# Designing a minibinder against a succinylglutamate desuccinylase/aspartoacylase domain protein

Target sequence: MSQKPSRLSSPIDFDAPGKQCDYVRLPHSVHRSAYGWLPIPIVCIRNGDGPTVLLMSGTHGDEYEGQVTLTKLVNQLEADDINGRLIILPMANFPAAKAGLRTSPIDELNLNRVYPGDPDGLPTMQIAYYIETVLMEMADYGLDLHSGGRHCTTSPARLVQAAQIAMELRLENS

Starting binder sequence: GRRVIVTVPADPDGSSGGTLTFFFPISAIARLLSTLSNDIIESMLKKVEEMLEEEEDEDARELLREAIEIIKKQLEKNR

Structure prediction before any mutation:
């Protein structure tokens, strides 16, 4: 049986070499005179024929350490640093991340609880469906970083472990 | 391919309250394990063993058994 395609799209060419920073576009109309889609930041860095790795944070919008870690990683990495394809989604539930909330203010849903999503469902369900059917299908493996929520202490060492997974894609100094 | 999804504490003692959720097909598990510290690998083994005890689908159980075998071999290699 054919899997229904996601309604979300991105100008990212996941097959192209180089570093691309752009958005996944979630069709959504809040105001008639506004944009017809919501942005979800995404980065794709590709060099060579190594594995594809998906790194995510911001599944809960009030868990900031992963979002900071992945944003720093994006700023540090260039295509020549890796052998493979690195897909980074630093604010997976972007409406929640923008609001600093565990759940999306649009539909009050927790992204972590709606997988595998629904292509015709509420916005958070559509995000989950895109991650499940497009991004995870491209990935050989991946990691979703969580912290203890707002005002909680986190372990920077374990967030560095997540960055070290991405660093296994780095080329040796050559 | 069918993915294994495993959530472990970010710290071995649970002090931070954070977690790491790994997802991988069984074919990628060895490469993933080579990037991880032994304490995370040990946490992953414990969690996958718990998943096996609760799983009723025989195809899923076979995947979990294979994952457990590979994880145990990696820990033996690292010791």
């Amino acid at each position: 049986m054919s899997q229904k395609p996601s309604r979300l799209s991105s100008p990212i060419d996941f097959d192209a070499p180089g570093k691309q920073c752009d958005y996944v576009r979630l069709p959504h109309s809040v105001h008639r005179s506004a944009y017809g889609w919501l942005p979800i930041p995404i980065v794709c860095i590709r060099n060579g024929d190594g594995p594809t790795v998906l790194l995510m944070s911001g599944t809960h919008g009030d868990e900031y350490e992963g979002q900071v870690t992945l944003t720093k990683l994006v700023n540090q990495l260039e295509a020549d640093d890796i052998n493979g394809r690195l897909i980074i989604l630093p604010m997976a539930n972007f409406p929640a991340a923008k609001a600093g909330l565990r759940t999306s203010p649009i539909d009050e849903l927790n992204l972590n609880r709606v997988y595998p999503g629904d292509p015709d469902g509420l916005p958070t369900m559509q995000i989950a469906y895109y991650i499940e059917t497009v991004l995870m299908e491209m990935a050989d493996y991946g990691l979703d970083l969580h912290s203890g929520g707002r005002h909680c202490t986190t372990s920077p060492a374990r967030l560095v472990q997540a960055a070290q997974i991405a660093m296994e894609l780095r080329l040796e100094n050559s | 391919g069918r993915r294994v999804i495993v959530t472990v504490p970010a710290d071995p003692d649970g002090s931070s309250g954070g977690t790491l959720t790994f997802f991988f097909p069984i074919s990628a598990i060895a490469r993933l394990l080579s990037t991880l510290s032994n304490d995370i690998i040990e946490s992953m083994l414990k969690k996958v063993e718990e998943m096996l005890e609760e799983e009723e689908d025989e195809d899923a159980r076979e995947l979990l058994r294979e994952a457990i075998e590979i994880i145990k071999k990696q820990l033996e290699k690292n010791r």

The target is a succinylglutamate desuccinylase/aspartoacylase catalytic domain-containing protein from Pseudomonadota. The 79-residue binder lays its second strand along the target's strand Y141 to H146, pairing backbone to backbone. Around this lie the target's hydrophobic L54, M56, M136 and I165, its acidic E132 and E137, and its basic R158.

All structures and changes in binding described here come from computer prediction, not from experiment. Each mutant carries replacements in the binder and is compared with the running best, initially the starting design.

## V8→I/D11→E/A28→G

Problem: What follows from lengthening a loop acid and altering two small nonpolar residues?

Solution: Predicted binding is improved, and this mutant becomes the running best. D11 hydrogen-bonds to target S155, whereas E11 packs against target R158 and forms a salt bridge with it. Position 8 has no lasting contact, and position 28 only grazes the target, before and after. Glutamate's longer reach is the likeliest cause, though it is not tested alone.

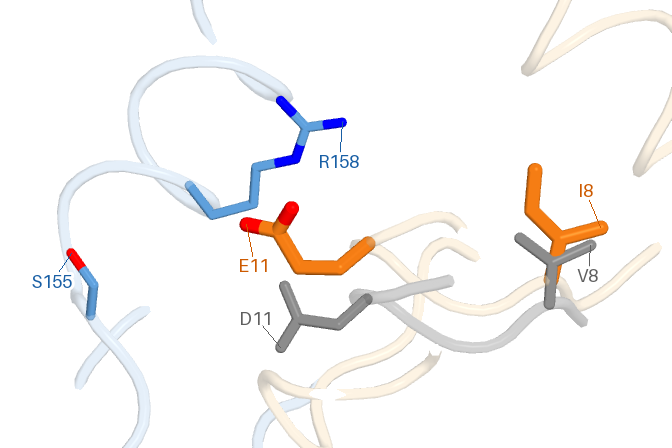
D11→E and V8→I with target S155 and R158, showing old side chains in gray, new ones in orange and target residues in blue. In every panel, a dashed line is a polar contact in that particular model; some don't hold up in repeat predictions, and the text doesn't count them.

## L20→I/I40→Y

Problem: How does the binder fare with isoleucine in its pairing strand and tyrosine in its second helix?

Solution: The pair improves predicted binding and is carried forward. L20 packs against target L143 and A162, and I20 against L143 and L145. Y40 brushes target A162, where I40 has no steady contact. Binder A10 and S16 lose contacts with target R158 and T154, respectively. Isoleucine's β-branched shape favors strands, which may contribute.

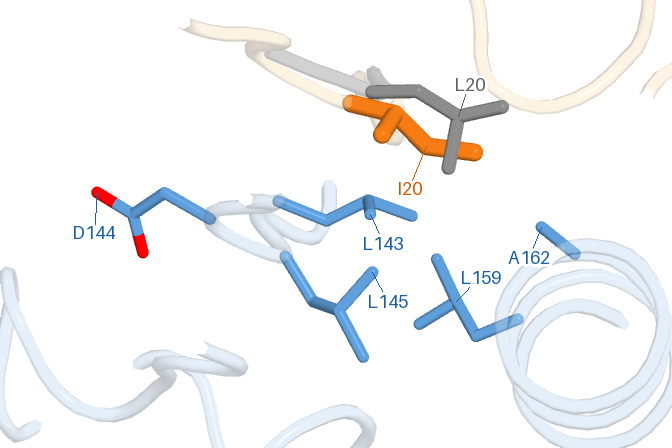
L20→I with target L143, L145 and A162.

## E11→R/T21→S/F24→Y

Problem: What happens when a charge reversal accompanies two conservative strand replacements?

Solution: Predicted binding is greatly reduced, and the mutant cannot be placed reliably. Arginine removes the acid that pairs with target R158 and may repel it. T21 bonds to target D144 through its backbone, which serine could also do, and F24 packs against target Y141. Charge reversal is a plausible cause, but is not isolated.

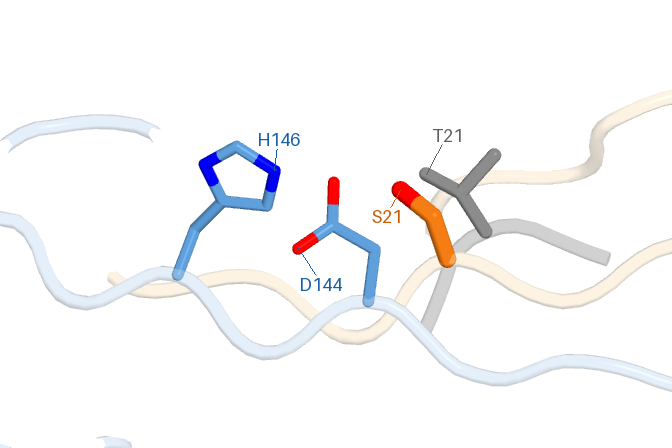
T21→S with target D144 and H146.

## T21→I/F22→W/R31→I

Problem: What is the effect of two nonpolar substitutes and a larger ring?

Solution: Predicted binding is sharply reduced, with no dependable model of the complex. In the running best, T21 pairs with target D144, F22 rests on target L143, and R31 lies against target P51 and Y141. Tryptophan may crowd the strand, or isoleucine may lack arginine's reach.

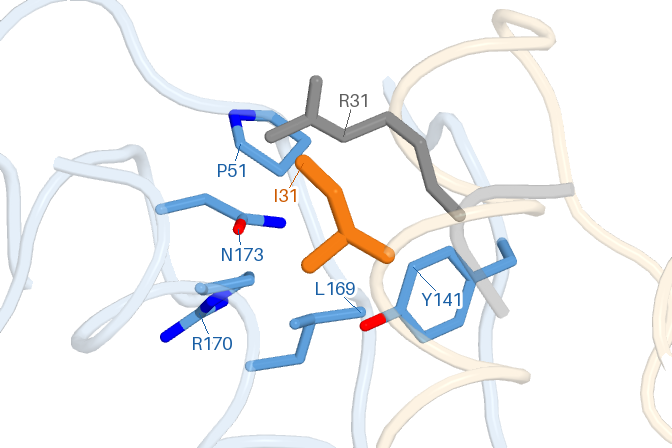
R31→I, overlaid on the earlier design's pose, with target P51 and Y141.

## R3→M/F22→L/F23→L/L32→I

Problem: How does the interface respond to aliphatic side chains at these four positions?

Solution: The result is much reduced predicted binding and an uncertain pose. Methionine cannot make R3's salt bridges to target E132 and E137. F23 nestles among target L54, M56, M136, G142 and L143, a space leucine might underfill. F22 on target L143 and L32 on target Y141 also change, so the cause is unresolved.

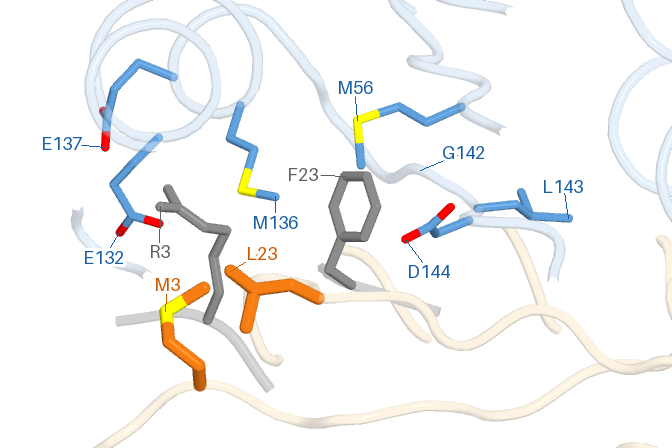
F23→L and R3→M, overlaid on the earlier design's pose, with target M56, E132, M136, E137 and L143.

## E11→K/F22→L/R31→K/L36→Q

Problem: What do two lysines, a leucine and a glutamine do here?

Solution: They reduce predicted binding severely, leaving the binder's position in doubt. K11 puts a positive charge where E11 pairs with target R158. The side chains that touch target L143 (F22) and target P51 and Y141 (R31) both shrink. L36 has no steady contact to lose.

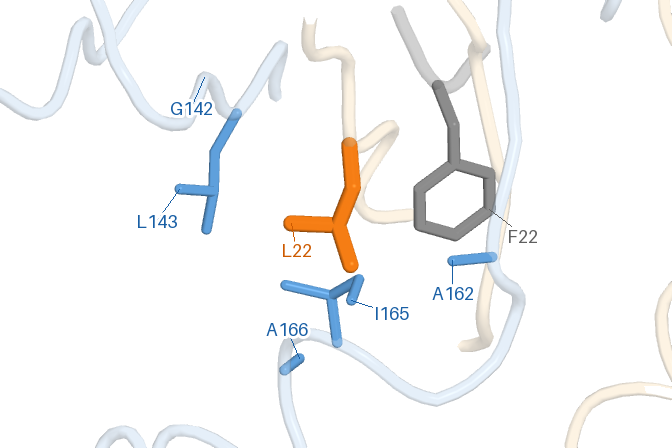
F22→L with target L143, A162 and I165.

## T19→S/T21→N/R31→M/L32→T

Problem: What comes of changing two strand threonines and two helix residues?

Solution: Predicted binding is far reduced, and no convincing arrangement emerges. T19 and T21 pair with target H146 and D144 through the backbone, but serine and asparagine favor strands less than threonine does. R31 and L32 both cover target Y141, and a small, polar threonine at 32 may do this poorly.

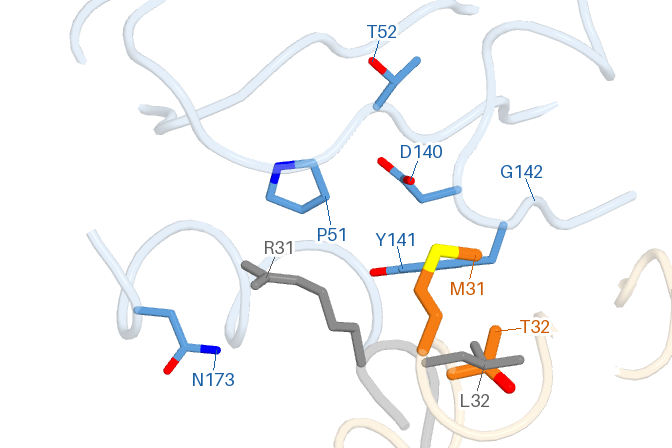
R31→M and L32→T, overlaid on the earlier design's pose, with target P51 and Y141.

## F22→Y/L36→K

Problem: How do an added hydroxyl and a loop lysine affect the design?

Solution: Predicted binding is heavily reduced, and the pose is unreliable. F22 packs against target L143, where a hydroxyl might be buried without a partner. L36 makes no steady contact in the running best, so the contacts cannot explain any effect of lysine.

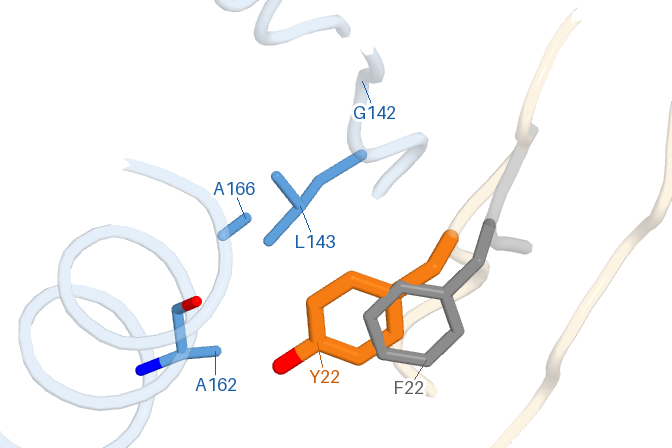
F22→Y with target L143, A162 and A166.

## E11→Y/T21→D/F23→N/F24→V

Problem: What results from one loop replacement and three in the pairing strand?

Solution: A large reduction in predicted binding follows, without a trustworthy pose. Y11 cannot form a salt bridge with target R158, and D21 sets an acid opposite target D144. Asparagine is a poor chemical match for F23's hydrophobic surroundings, and valine offers target Y141 less surface than F24. Any of these could contribute.

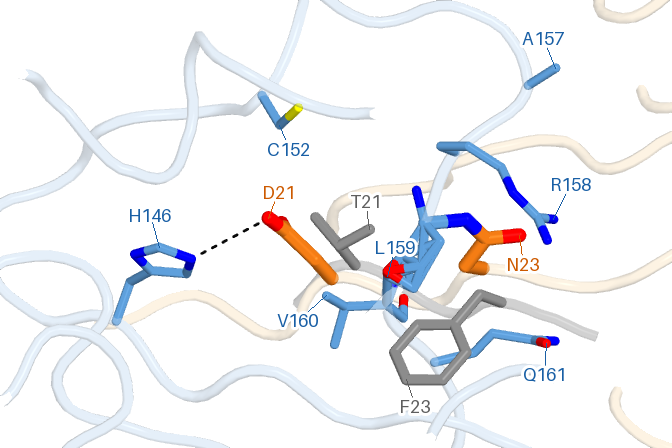
F23→N and T21→D with target H146, R158 and L159.

## S16→F/G17→A/S37→T

Problem: What is the outcome of enlarging three small loop residues?

Solution: Predicted binding is strongly reduced, and the docking is uncertain. S16 only skims target S155, G17 skims target S147 and G148, and S37 has no lasting contact. These contacts explain little, though the loop before the pairing strand may need small, flexible residues.

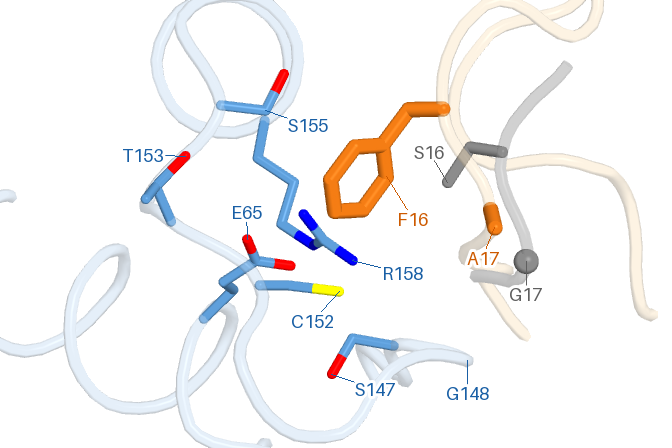
S16→F and G17→A with target S147, G148 and S155.

## E11→L/L36→V

Problem: How does the binder fare with leucine and valine in these loops?

Solution: Its predicted binding is greatly reduced, with no reliable placement. Leucine could still pack against target R158 but cannot pair with its charge. Since L36 has no steady contact, suspicion falls mainly on the lost salt bridge.

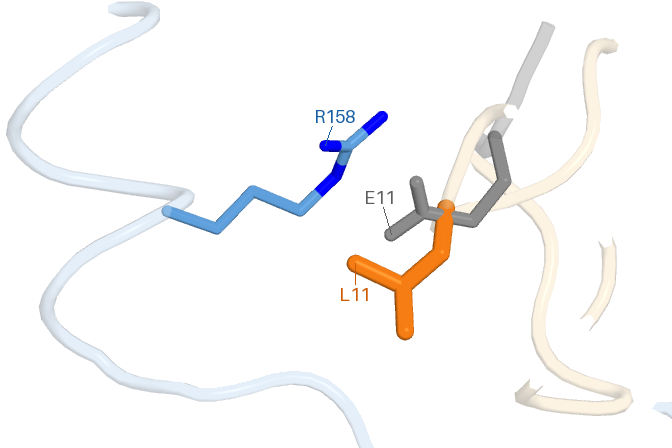
E11→L with target R158.

## I20→Y/T35→M

Problem: What do larger side chains in the pairing strand and first helix bring?

Solution: They bring sharply reduced predicted binding and a doubtful pose. I20 fits against target L143 and L145, where tyrosine may be too bulky. T35 touches target L169, and the longer methionine could also disturb the fit.

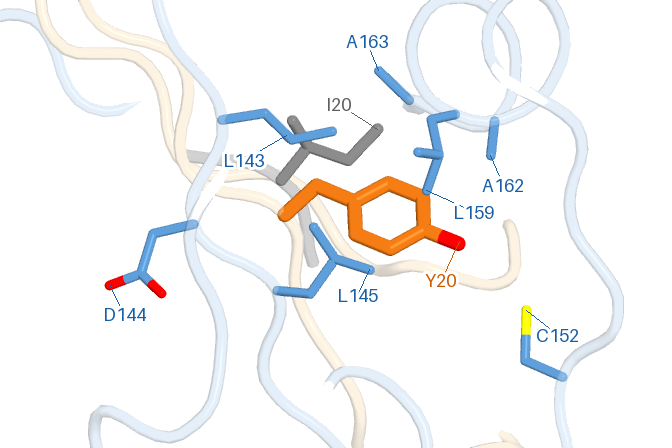
I20→Y with target L143, L145 and A162.

## E11→K/F23→Y/Y40→L

Problem: What happens when a charge is reversed, one tyrosine added and another removed?

Solution: Predicted binding is much reduced, and the complex cannot be modelled with confidence. E11's salt bridge to target R158 becomes impossible, while Y23 brings a hydroxyl to the position facing target L54, M56 and M136. Y40 has only a glancing contact with target A162 to give up.

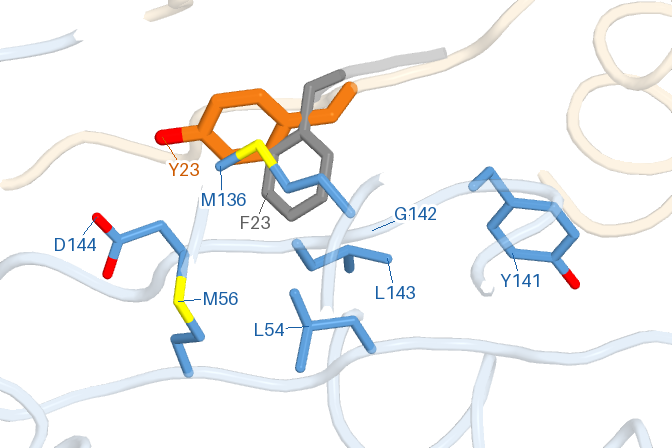
F23→Y with target L54, M56, M136 and L143.

## I5→T/T19→H/P25→K/I71→M

Problem: What follows from these replacements, one of them a proline just past the pairing strand?

Solution: Predicted binding is improved, making this mutant the running best. P25 only brushes target A139 and D140. K25 hydrogen-bonds to the backbone of target E137 and A139 and pairs backbone to backbone with D140. Unlike proline, lysine has a backbone NH to donate, so it probably extends the pairing, though its effect is not isolated.

H19 keeps the backbone bond to target H146, and positions 5 and 71 stay without steady contacts. Binder G1 gains a hydrogen bond to target E137, and F23 now packs against target Y141.

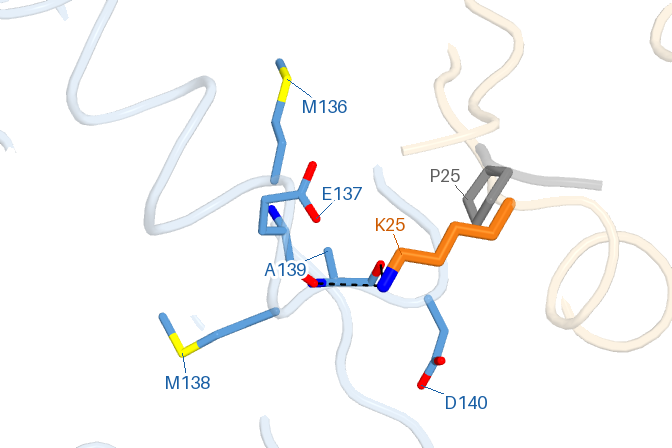
P25→K with target E137, A139 and D140.

## G1→Y/R3→Y/A10→Q/Y40→D

Problem: How do two N-terminal tyrosines, a glutamine and an aspartate change the interface?

Solution: They greatly reduce predicted binding, despite new contacts. Q10 hydrogen-bonds to target T154 and R158, and D40 forms a salt bridge with R158. However, Y1 loses G1's bond to target E137. Y3 still touches target E132 and M136 but lacks R3's salt bridges to E132 and E137. The N-terminal losses may outweigh the gains.

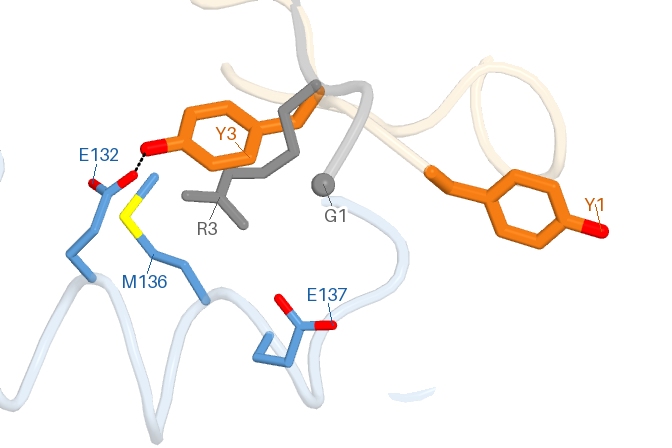
R3→Y and G1→Y with target E132, M136 and E137.

## E11→K/F23→Y/K25→M/R31→N

Problem: What is the effect of altering three charges and one ring?

Solution: Predicted binding is severely reduced, and no credible pose is found. Beyond losing the acid facing target R158 and making F23 more polar, the mutant lacks the K25 amine that bonds to the backbone of target E137 and A139. Asparagine may also fall short of target P51, which R31 touches.

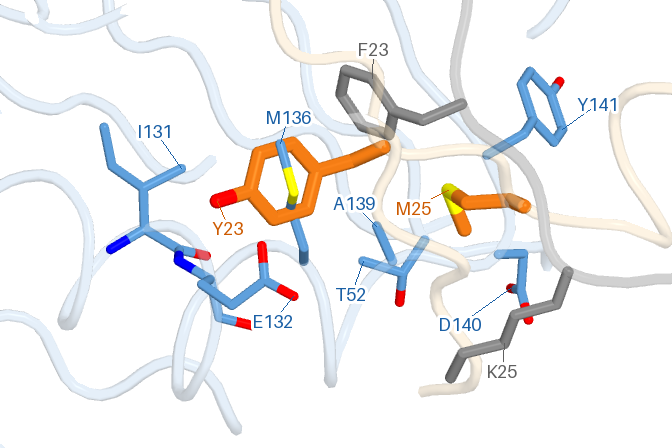
F23→Y and K25→M, overlaid on the earlier design's pose, with target M136, A139, D140 and Y141.

## E11→Q/Y40→T

Problem: What happens with an amide at position 11 and a smaller residue at 40?

Solution: Again predicted binding is far reduced, with the pose uncertain. Glutamine has nearly glutamate's shape but no charge to pair with target R158, which Y40 only grazes. This suggests that the charge matters, although T40 may contribute.

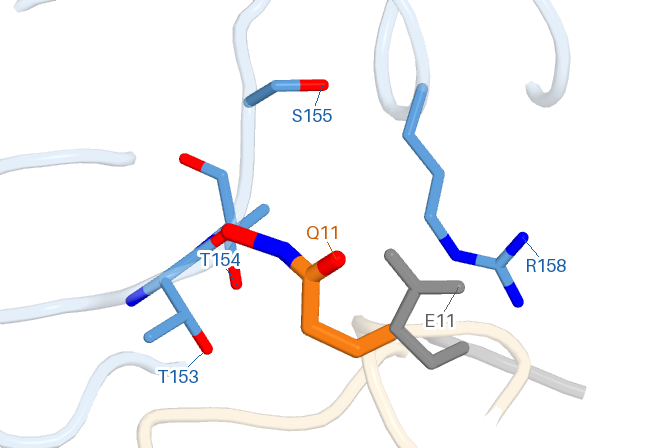
E11→Q with target S155 and R158.

## E11→M/F23→Y/K25→R

Problem: How does the binder respond to methionine, tyrosine and arginine at these contact positions?

Solution: Predicted binding is strongly reduced. M11 leaves target R158 and merely brushes S155. Y23 keeps its backbone bond to target G142 and touches M56 and M136, but loses L54, Y141 and L143. R25 retains lysine's hydrogen bonds and adds a salt bridge to target E137, while G1 loses its bond there. New contacts from F22 to target L159 and R31 to target A166 apparently do not compensate.

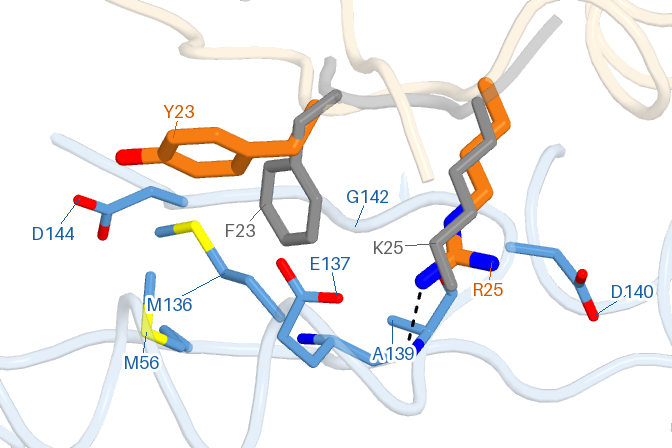
F23→Y and K25→R with target M56, M136, E137 and D140.

## What this target wants from a binder

The overall best design combines V8→I/D11→E/A28→G, L20→I/I40→Y and I5→T/T19→H/P25→K/I71→M. Its predicted binding is greatly improved over the start, and its interface is modelled with confidence.

Final binder sequence: GRRVTVTIPAEPDGSSGGHITFFFKISGIARLLSTLSNDYIESMLKKVEEMLEEEEDEDARELLREAIEIMKKQLEKNR

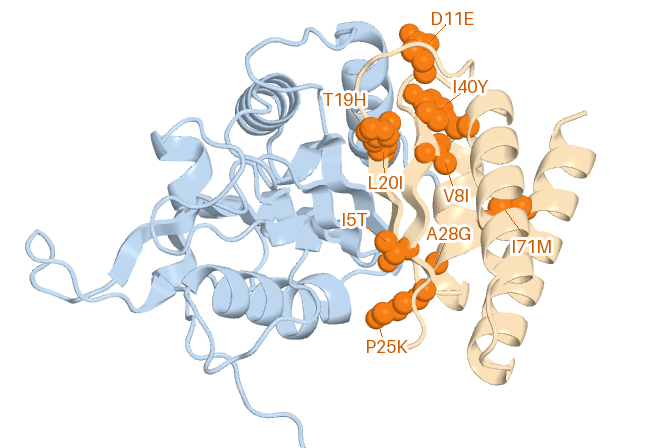
The final complex, with the target in pale blue, the binder in pale orange and side chains that differ from the start as orange spheres.

The predictions favor a binder whose residues 19, 21, 23 and 25 pair through the backbone with target H146, D144, G142 and D140. Lysine suits position 25, where it can donate hydrogen bonds that proline cannot. Hydrophobic side chains support the pairing: I20 and F22 on target L143, F23 against L54, M136 and L143, and F24 and L32 on Y141. Binder R31 covers target P51, and T35 and L36 meet target I165.

Complementary charges flank the strand, with binder R3 facing target E132 and E137 and binder E11 facing target R158. The predictions disfavor removing either charge, exchanging the phenylalanines at 22 to 24, or adding bulk at 16, 17 or 20. Because every mutant carries several replacements, these preferences are inferences from combinations.